The target is a bacterial DUF4398 domain-containing protein: MQLFNQKVINKSLLVVSFMFLSSCAAVKDPLGLYKITQIRVDAEAIFRRQNSIVSEVMILTMDEESSVLSDAEQEMLDACVELNAYAIRIRDKLGEDLRAQQRVLNSLDECNVATRKLEELVRTGEY

The starting design is a 64-residue minibinder: MKEVIRLSKEVLELLAAPDGTFEQIMEVLRKVMKAGKTASPEVKEALKGFAYDTFEGFSKKFFN

Predicted structure:
């Protein structure tokens, strides 16, 4: 004689199993992959801006040094340390690392701001 | 002139090296430009082109 308790227990196990499966599947895939893709796009764009302005500063200061440009360039390079480390990971074909991506995300705005400040100095000639 | 050539070779070696960093390449390239300060106008134009080409290549090297 089967008891109602056995049917209730089976339903509870099914619901708990369903909740576990849903949690595991939802956490790993769409949000993480989407963020990884966007981080790489944004990082590459800012890395290209950094490269462009560094080449311009080197050309502008070839004949005469400028402490204003050198200081702003160093500030940009300091702010972009995590971006440049991320670029090395991409070059070396290392797998995507969530810690490295977090470090880039946390610093990318500061890196971009410092890059734009240097670009503005070059544009205005105030150096 | 020998200094410029030596430093330029070092830049190219760092670009080709699997462990060359962005900061290392920039530092040596800055030395190239400084060493070329007294060069002829023709050599200075070549060095400006070299600097530009080095940084154009960075995103291909690093994000490819």
């Amino acid at each position: 004689m089967q008891l109602f308790n056995q049917k209730v227990i089976n339903k509870s196990l099914l619901v708990v199993s369903f909740m576990f499966l849903s949690s595991c599947a939802a956490v790993k895939d769409p949000l993480g992959l989407y963020k990884i893709t966007q981080i790489r796009v944004d990082a590459e764009a800012i890395f290209r801006r950094q490269n462009s302005i560094v080449s311009e500063v080197m050309i502008l200061t070839m004949d005469e040094e400028s402490s204003v440009l050198s200081d702003a360039e160093q500030e940009m390079l300091d702010a972009c340390v995590e971006l440049n480390a991320y670029a090395i990971r991409i070059r070396d074909k290392l797998g995507e690392d969530l810690r490295a991506q977090q470090r880039v995300l946390n610093s990318l705005d500061e890196c971009n701001v410092a890059t734009r400040k240097l670009e503005e100095l070059v544009r205005t000639g105030e150096y | 002139m020998k200094e410029v050539i030596r430093l330029s070779k070092e830049v190219l070696e760092l670009l080709a090296a699997p462990d060359g960093t962005f900061e290392q390449i920039m530092e040596v390239l800055r030395k190239v430009m400084k060493a070329g300060k007294t060069a002829s106008p023709e050599v200075k134009e070549a060095l400006k082109g070299f600097a530009y080409d080095t940084f154009e290549g960075f995103s291909k090297k690093f994000f490819n």

The site runs along a helical stretch of the target. At one end, binder Phe62 and Phe63 rest against target Phe47 and Ala87, while a binder loop hydrogen-bonds through its backbone to target Arg91. In the middle, the binder's second and third helices cover target Val54, Met58 and Ile59. At the other end, binder lysines meet a target loop carrying Met62, Asp63 and Glu65. All structures and binding effects described here are computed, not measured.

## Round 1: K37R

Binder Lys37 lies against target Asp63 and hydrogen-bonds to its backbone. What happens when arginine takes its place?

Result: The mutant is expected to be a stronger binder and becomes the running best. Arg37 hydrogen-bonds to the backbone of target Thr61 and Met62, touches Met62 and Asp63, and forms a salt bridge with Glu65. Its branched, charged tip probably suits this acidic loop well enough to outweigh a backbone hydrogen bond lost between binder Phe62 and target Arg91.

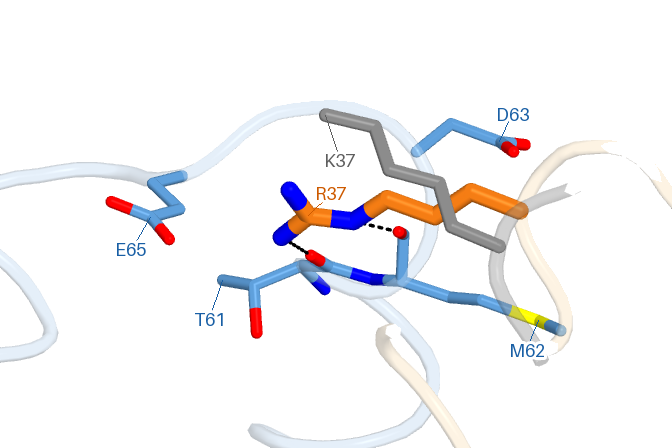
K37R, with the old side chain in gray, the new one in orange, and target Thr61, Met62, Asp63 and Glu65 in blue. Each close-up shows one of several predicted models, with close polar atoms joined by dashes; a bond that most other predictions lack is treated as absent in the text.

## Round 2: R30E

In the second helix, binder Arg30 touches target Met58 and forms a salt bridge with Glu73. What does reversing its charge do?

Result: Predicted binding is about the same, so Arg30 stays. Glu30 still touches target Met58 but puts a negative charge near Glu73, which suggests that the salt bridge contributes little.

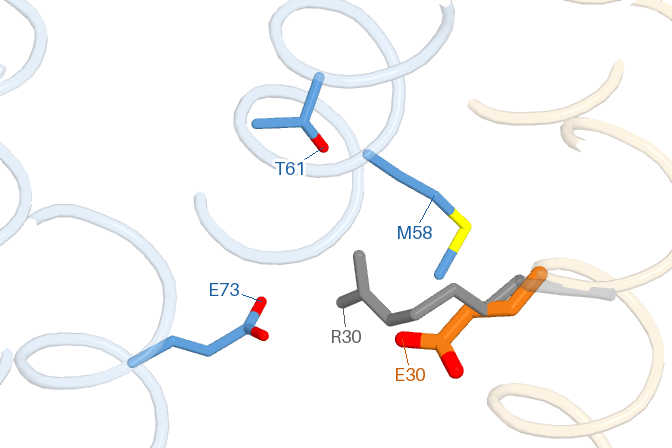
R30E beside target Met58, Thr61 and Glu73.

## Round 3: Y52R

Binder Tyr52, in the third helix, only grazes target Ser55. How does arginine compare?

Result: A stronger binder is expected, and Y52R is carried forward. Arg52 rests against target Ile59. Its long stem may cover that hydrophobic residue while its charge complements nearby target Glu56.

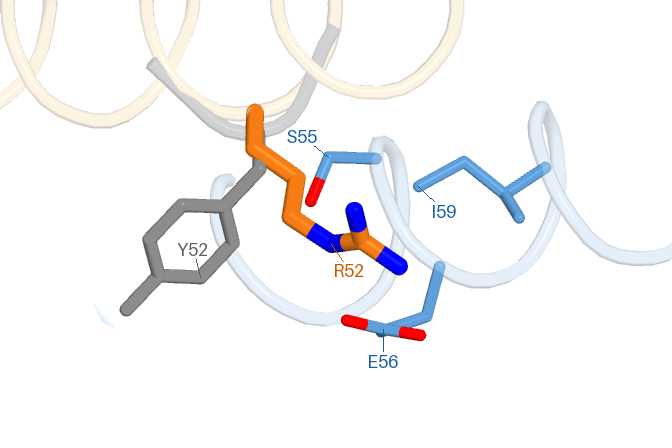
Y52R with target Ser55, Glu56 and Ile59.

## Round 4: M33D

Binder Met33 reaches from the second helix to target Met58 and Met62. What follows if it becomes aspartate?

Result: This design is expected to be a far weaker binder and is set aside. Asp33 still touches target Met58 and hydrogen-bonds to Thr61 and the Met62 backbone, but neighboring contacts shift, and binder Arg30 loses both its partners. The likely cost is putting a charge into a hydrophobic patch, which the new hydrogen bonds do not repay.

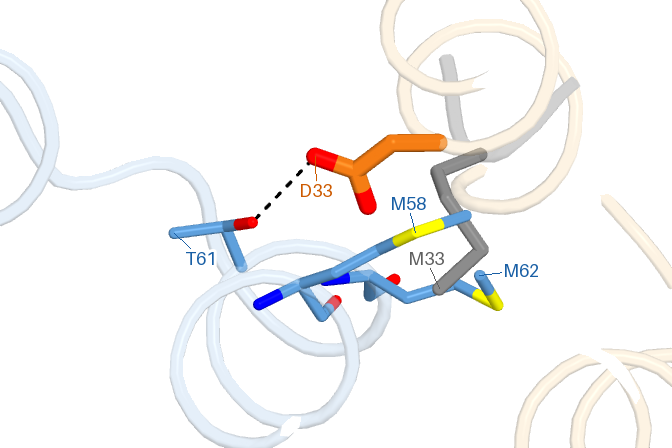
M33D, with the old binder laid onto the new pose, near target Met58, Thr61 and Met62.

## Round 5: R52W

Binder Arg52 leans on target Ile59. How does the broad ring system of tryptophan fare there?

Result: A much weaker binder is expected, so arginine remains. Trp52 touches both target Ser55 and Ile59, while binder Met33 loses contact with target Met58. Losing the positive charge may hurt, and the rigid bulk may also disturb nearby packing.

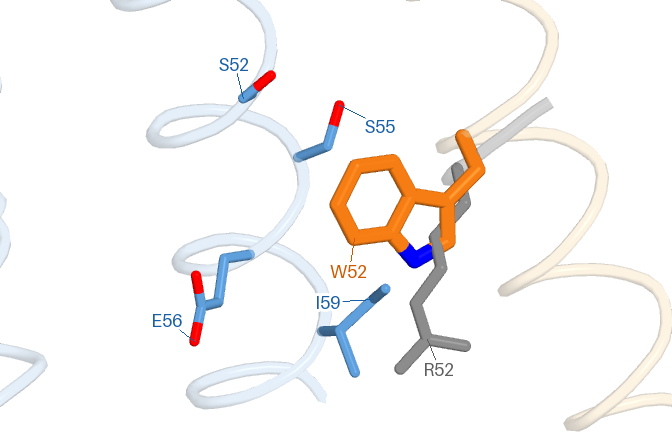
R52W among target Ser52, Ser55, Glu56 and Ile59.

## Round 6: A17I

Binder Ala17 sits in a loop and has no consistent contact with the target. Does a larger hydrophobic side chain make a difference?

Result: No real change in binding is expected, and the mutation is not kept. Ile17 finds no lasting partner on the target either.

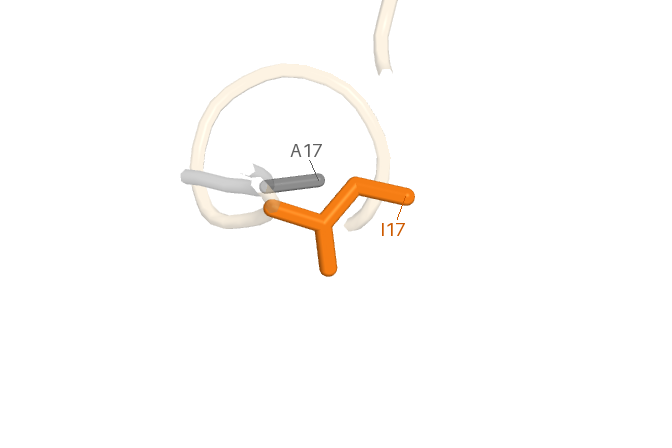
A17I, with no target residue close enough to be drawn.

## Round 7: S59N

In the running best, Ser59 of the binder's third helix touches target Arg48 and hydrogen-bonds to Asn51. What does asparagine do here?

Result: The variant is expected to bind about equally well, so serine stays. Asn59 keeps both interactions and also lies against target Asn51. Either small polar residue seems able to do the job.

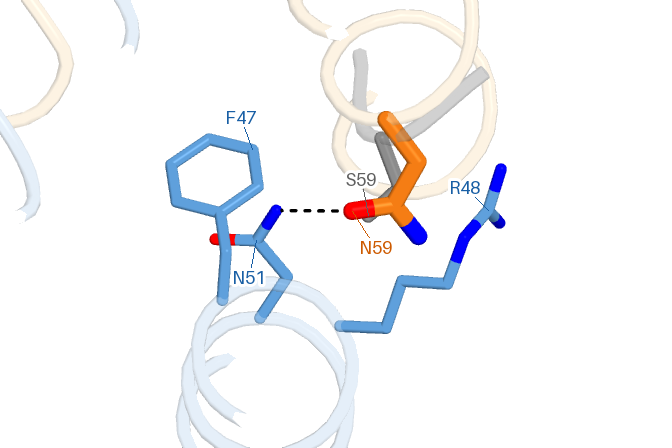
S59N near target Phe47, Arg48 and Asn51.

## Round 8: M26I

Binder Met26, in the second helix, contacts target Val54 and Leu77. What if its flexible chain becomes a branched isoleucine?

Result: Expected binding holds level, and the running best is unchanged. Ile26 reaches the same target residues, so hydrophobic character may matter more here than exact shape.

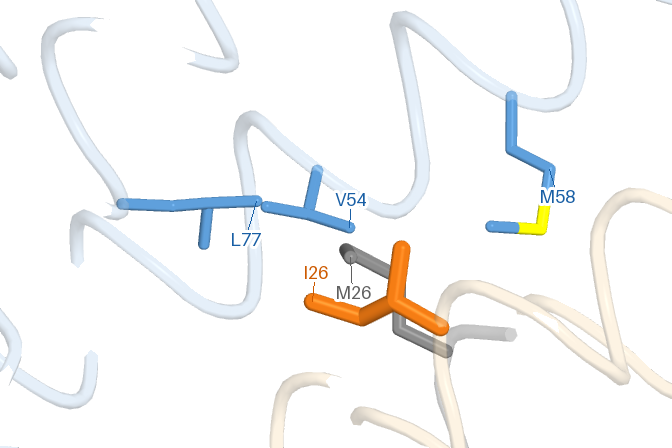
M26I facing target Val54, Met58 and Leu77.

## Round 9: F63N

Near the binder's end, Phe63 nestles among target Ala43, Glu44, Phe47, Tyr86, Ala87 and Ile90. What is the effect of swapping its ring for asparagine?

Result: The mutant is expected to be neither a stronger nor a weaker binder, and Phe63 is retained. Asn63 trades the ring's packing for a hydrogen bond to target Glu44, and the binder loop loses its hydrogen bonds to target Arg91. Binder Phe22, Met26 and Arg30 gain contacts, but these do not clearly explain why the losses cost so little.

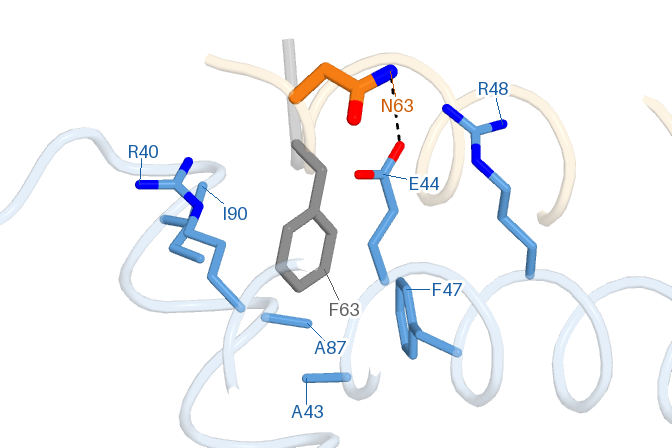
F63N with surrounding target residues, including Ala43, Glu44, Phe47, Ala87 and Ile90.

## Round 10: R52E

Binder Arg52 carries a positive charge and touches target Ile59. What happens with negatively charged glutamate?

Result: It is expected to make a weaker binder and is dropped. Glu52 still touches target Ile59, so charge is the likelier cause, perhaps through repulsion from target Glu56.

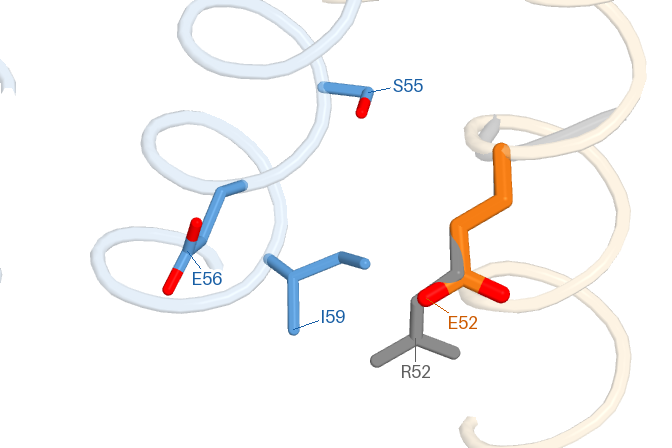
R52E beside target Ser55, Glu56 and Ile59.

## Round 11: D19E

Asp19, in the binder loop, just brushes target Arg91. Does lengthening this acid by one carbon matter?

Result: Binding is predicted to be much the same, and Asp19 stays. Glu19 likewise makes only glancing contact with target Arg91, with no salt bridge.

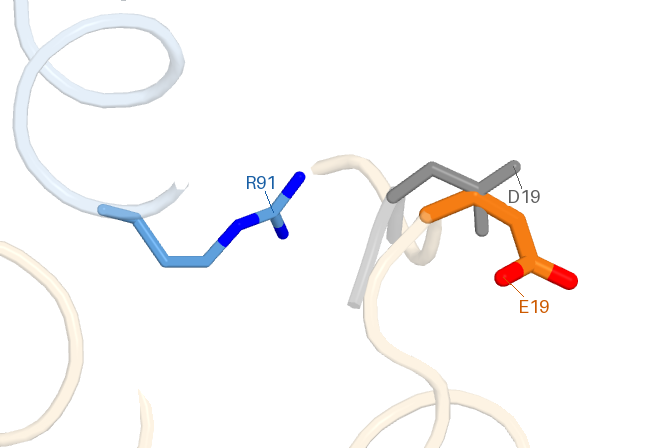
D19E near target Arg91.

## Round 12: R52P

Binder Arg52 contacts target Ile59 from the middle of the third helix. How does proline behave in that spot?

Result: The expectation is a weaker binder, so the running best stands. Pro52 touches target Ser55 instead of Ile59. Binder Glu56 gains a salt bridge with target Arg48, but binder Lys48 and Phe63 lose some packing. Proline removes the charge and cannot donate a backbone hydrogen bond, so it probably strains the helix too.

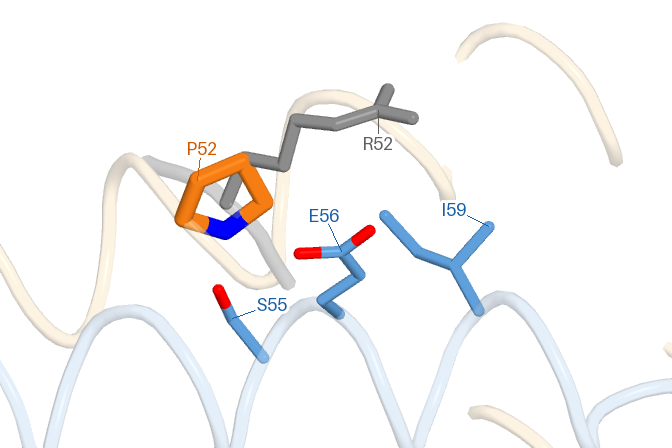
R52P with target Ser55, Glu56 and Ile59.

## Round 13: R30N

Binder Arg30 pairs with target Glu73 and lies against Met58. What does a short, neutral asparagine change?

Result: Expected binding hardly moves, and arginine is kept. Asn30 holds the contact with target Met58 without the salt bridge. Positive, negative and neutral residues fare alike here, so charge appears unimportant.

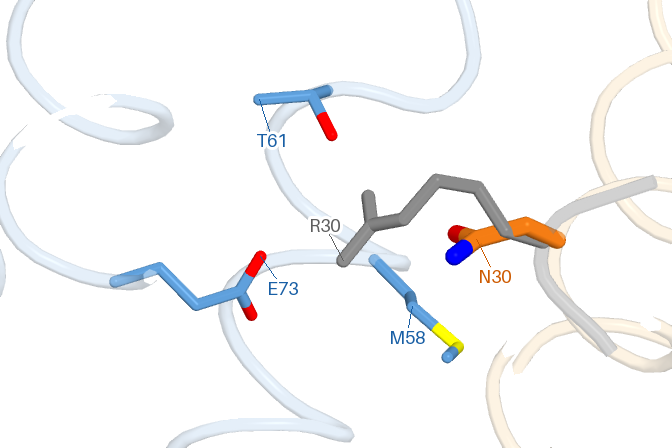
R30N near target Met58, Thr61 and Glu73.

## Round 14: F55D

Phe55, on the binder's third helix, covers target Asn51, Val54, Ser55 and Met58. How does aspartate fit this partly polar, partly hydrophobic surface?

Result: This variant is expected to be a weaker binder and is left behind. Asp55 keeps touching target Asn51 and hydrogen-bonds to Ser52, but gives up Val54, Ser55 and Met58. Stripping water from a charged group at the center of the interface probably costs more than the new polar contacts return.

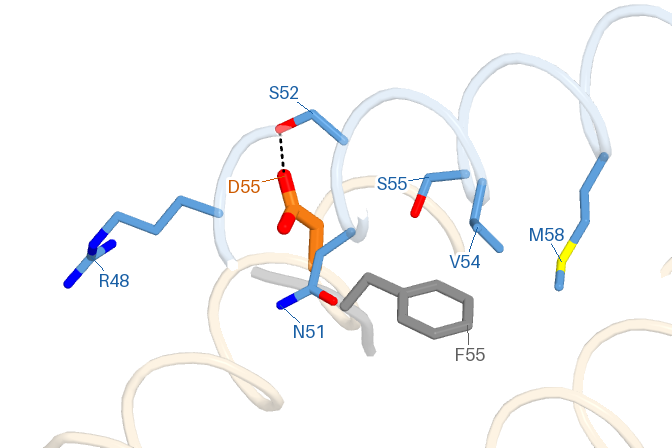
F55D among target Arg48, Asn51, Ser52, Val54, Ser55 and Met58.

## Round 15: F55M

What if the same binder Phe55, resting on target Asn51, Val54, Ser55 and Met58, becomes methionine?

Result: The design is expected to be a stronger binder and takes over as the running best. Met55 touches target Asn51 and Ser55. Binder Ser59 gains contact with target Phe47, while binder Lys48 loses target Met62. The contacts alone do not explain the gain, though a flexible, uncharged chain may let the helix settle more comfortably.

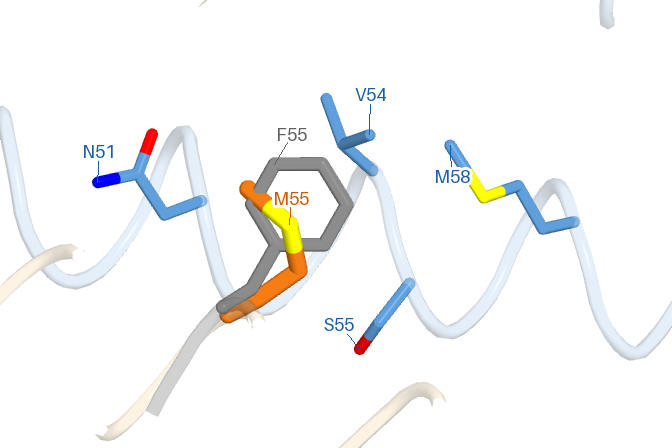
F55M facing target Asn51, Val54, Ser55 and Met58.

## Round 16: R52Y

Binder Arg52 now forms a salt bridge with target Glu56 as well as touching Ile59. What does returning to tyrosine do in this setting?

Result: A weaker binder is expected, and Arg52 stays. Tyr52 keeps the contact with target Ile59 but offers Glu56 a hydrogen bond in place of the salt bridge. This points to positive charge as arginine's advantage, since every other residue tried here lacks it.

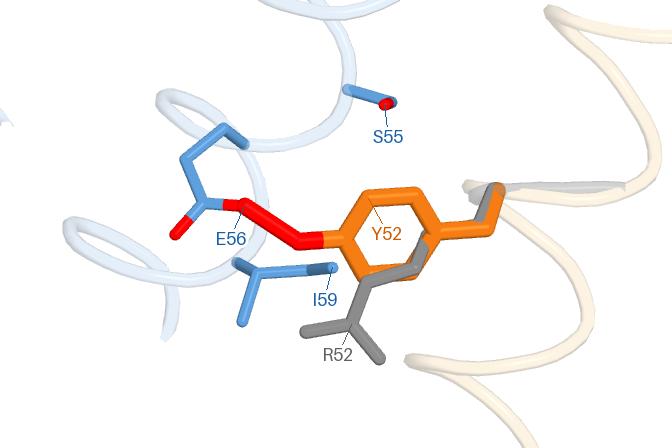
R52Y beside target Ser55, Glu56 and Ile59.

## Round 17: F22M

Early in the second helix, binder Phe22 touches target Gln50, Asn51 and Leu77. How does methionine compare?

Result: The mutant is expected to be a stronger binder, and F22M is kept. Met22 touches only target Asn51. Binder Arg37 loses its hydrogen bond to target Thr61, and binder Phe58 comes away from target Phe47. These losses do not account for the improvement; a slimmer side chain may simply fit with less strain.

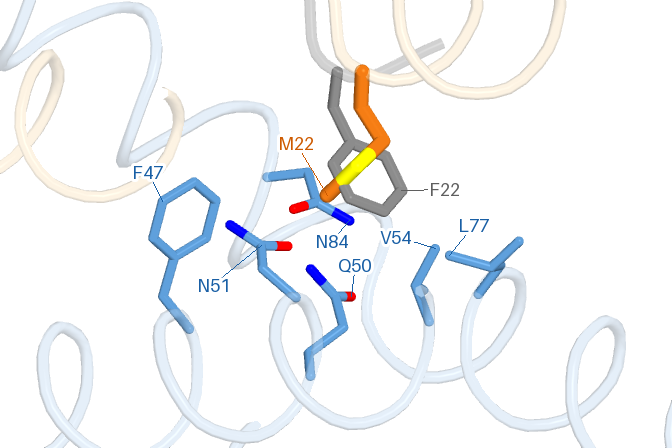
F22M with target Phe47, Gln50, Asn51, Val54, Leu77 and Asn84.

## The final design

The best design overall carries K37R, Y52R, F55M and F22M, and is expected to be a far stronger binder than the start, with a confidently predicted interface.

Its sequence is: MKEVIRLSKEVLELLAAPDGTMEQIMEVLRKVMKAGRTASPEVKEALKGFARDTMEGFSKKFFN

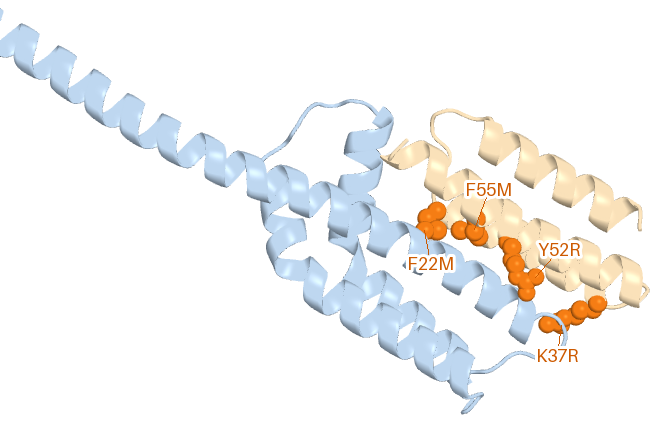
The final complex, with the target in pale blue, the binder in pale orange and the side chains that differ from the start as orange spheres.

## What this target wants from a binder

The predictions favor arginine at binder position 37, where it engages the target loop around Met62 and Asp63, and at 52, where it spans target Ile59 and Glu56. They also favor flexible hydrophobic side chains: methionine at binder position 33, against target Ile59 and Met62 in the final model, and methionine over phenylalanine at 22 and 55, near target Asn51.

Binder Phe62 and Phe63 cover the patch around target Phe47, although position 63 tolerates asparagine. Binder position 26 accepts either hydrophobic residue tried, 59 accepts either small polar one, and 17, 19 and 30 are indifferent to the mutations made.

The predictions argue against aspartate at binder positions 33 and 55, and against glutamate, proline, tyrosine or tryptophan at 52. The largest expected penalties come from aspartate at 33 and tryptophan at 52, even though both make new contacts.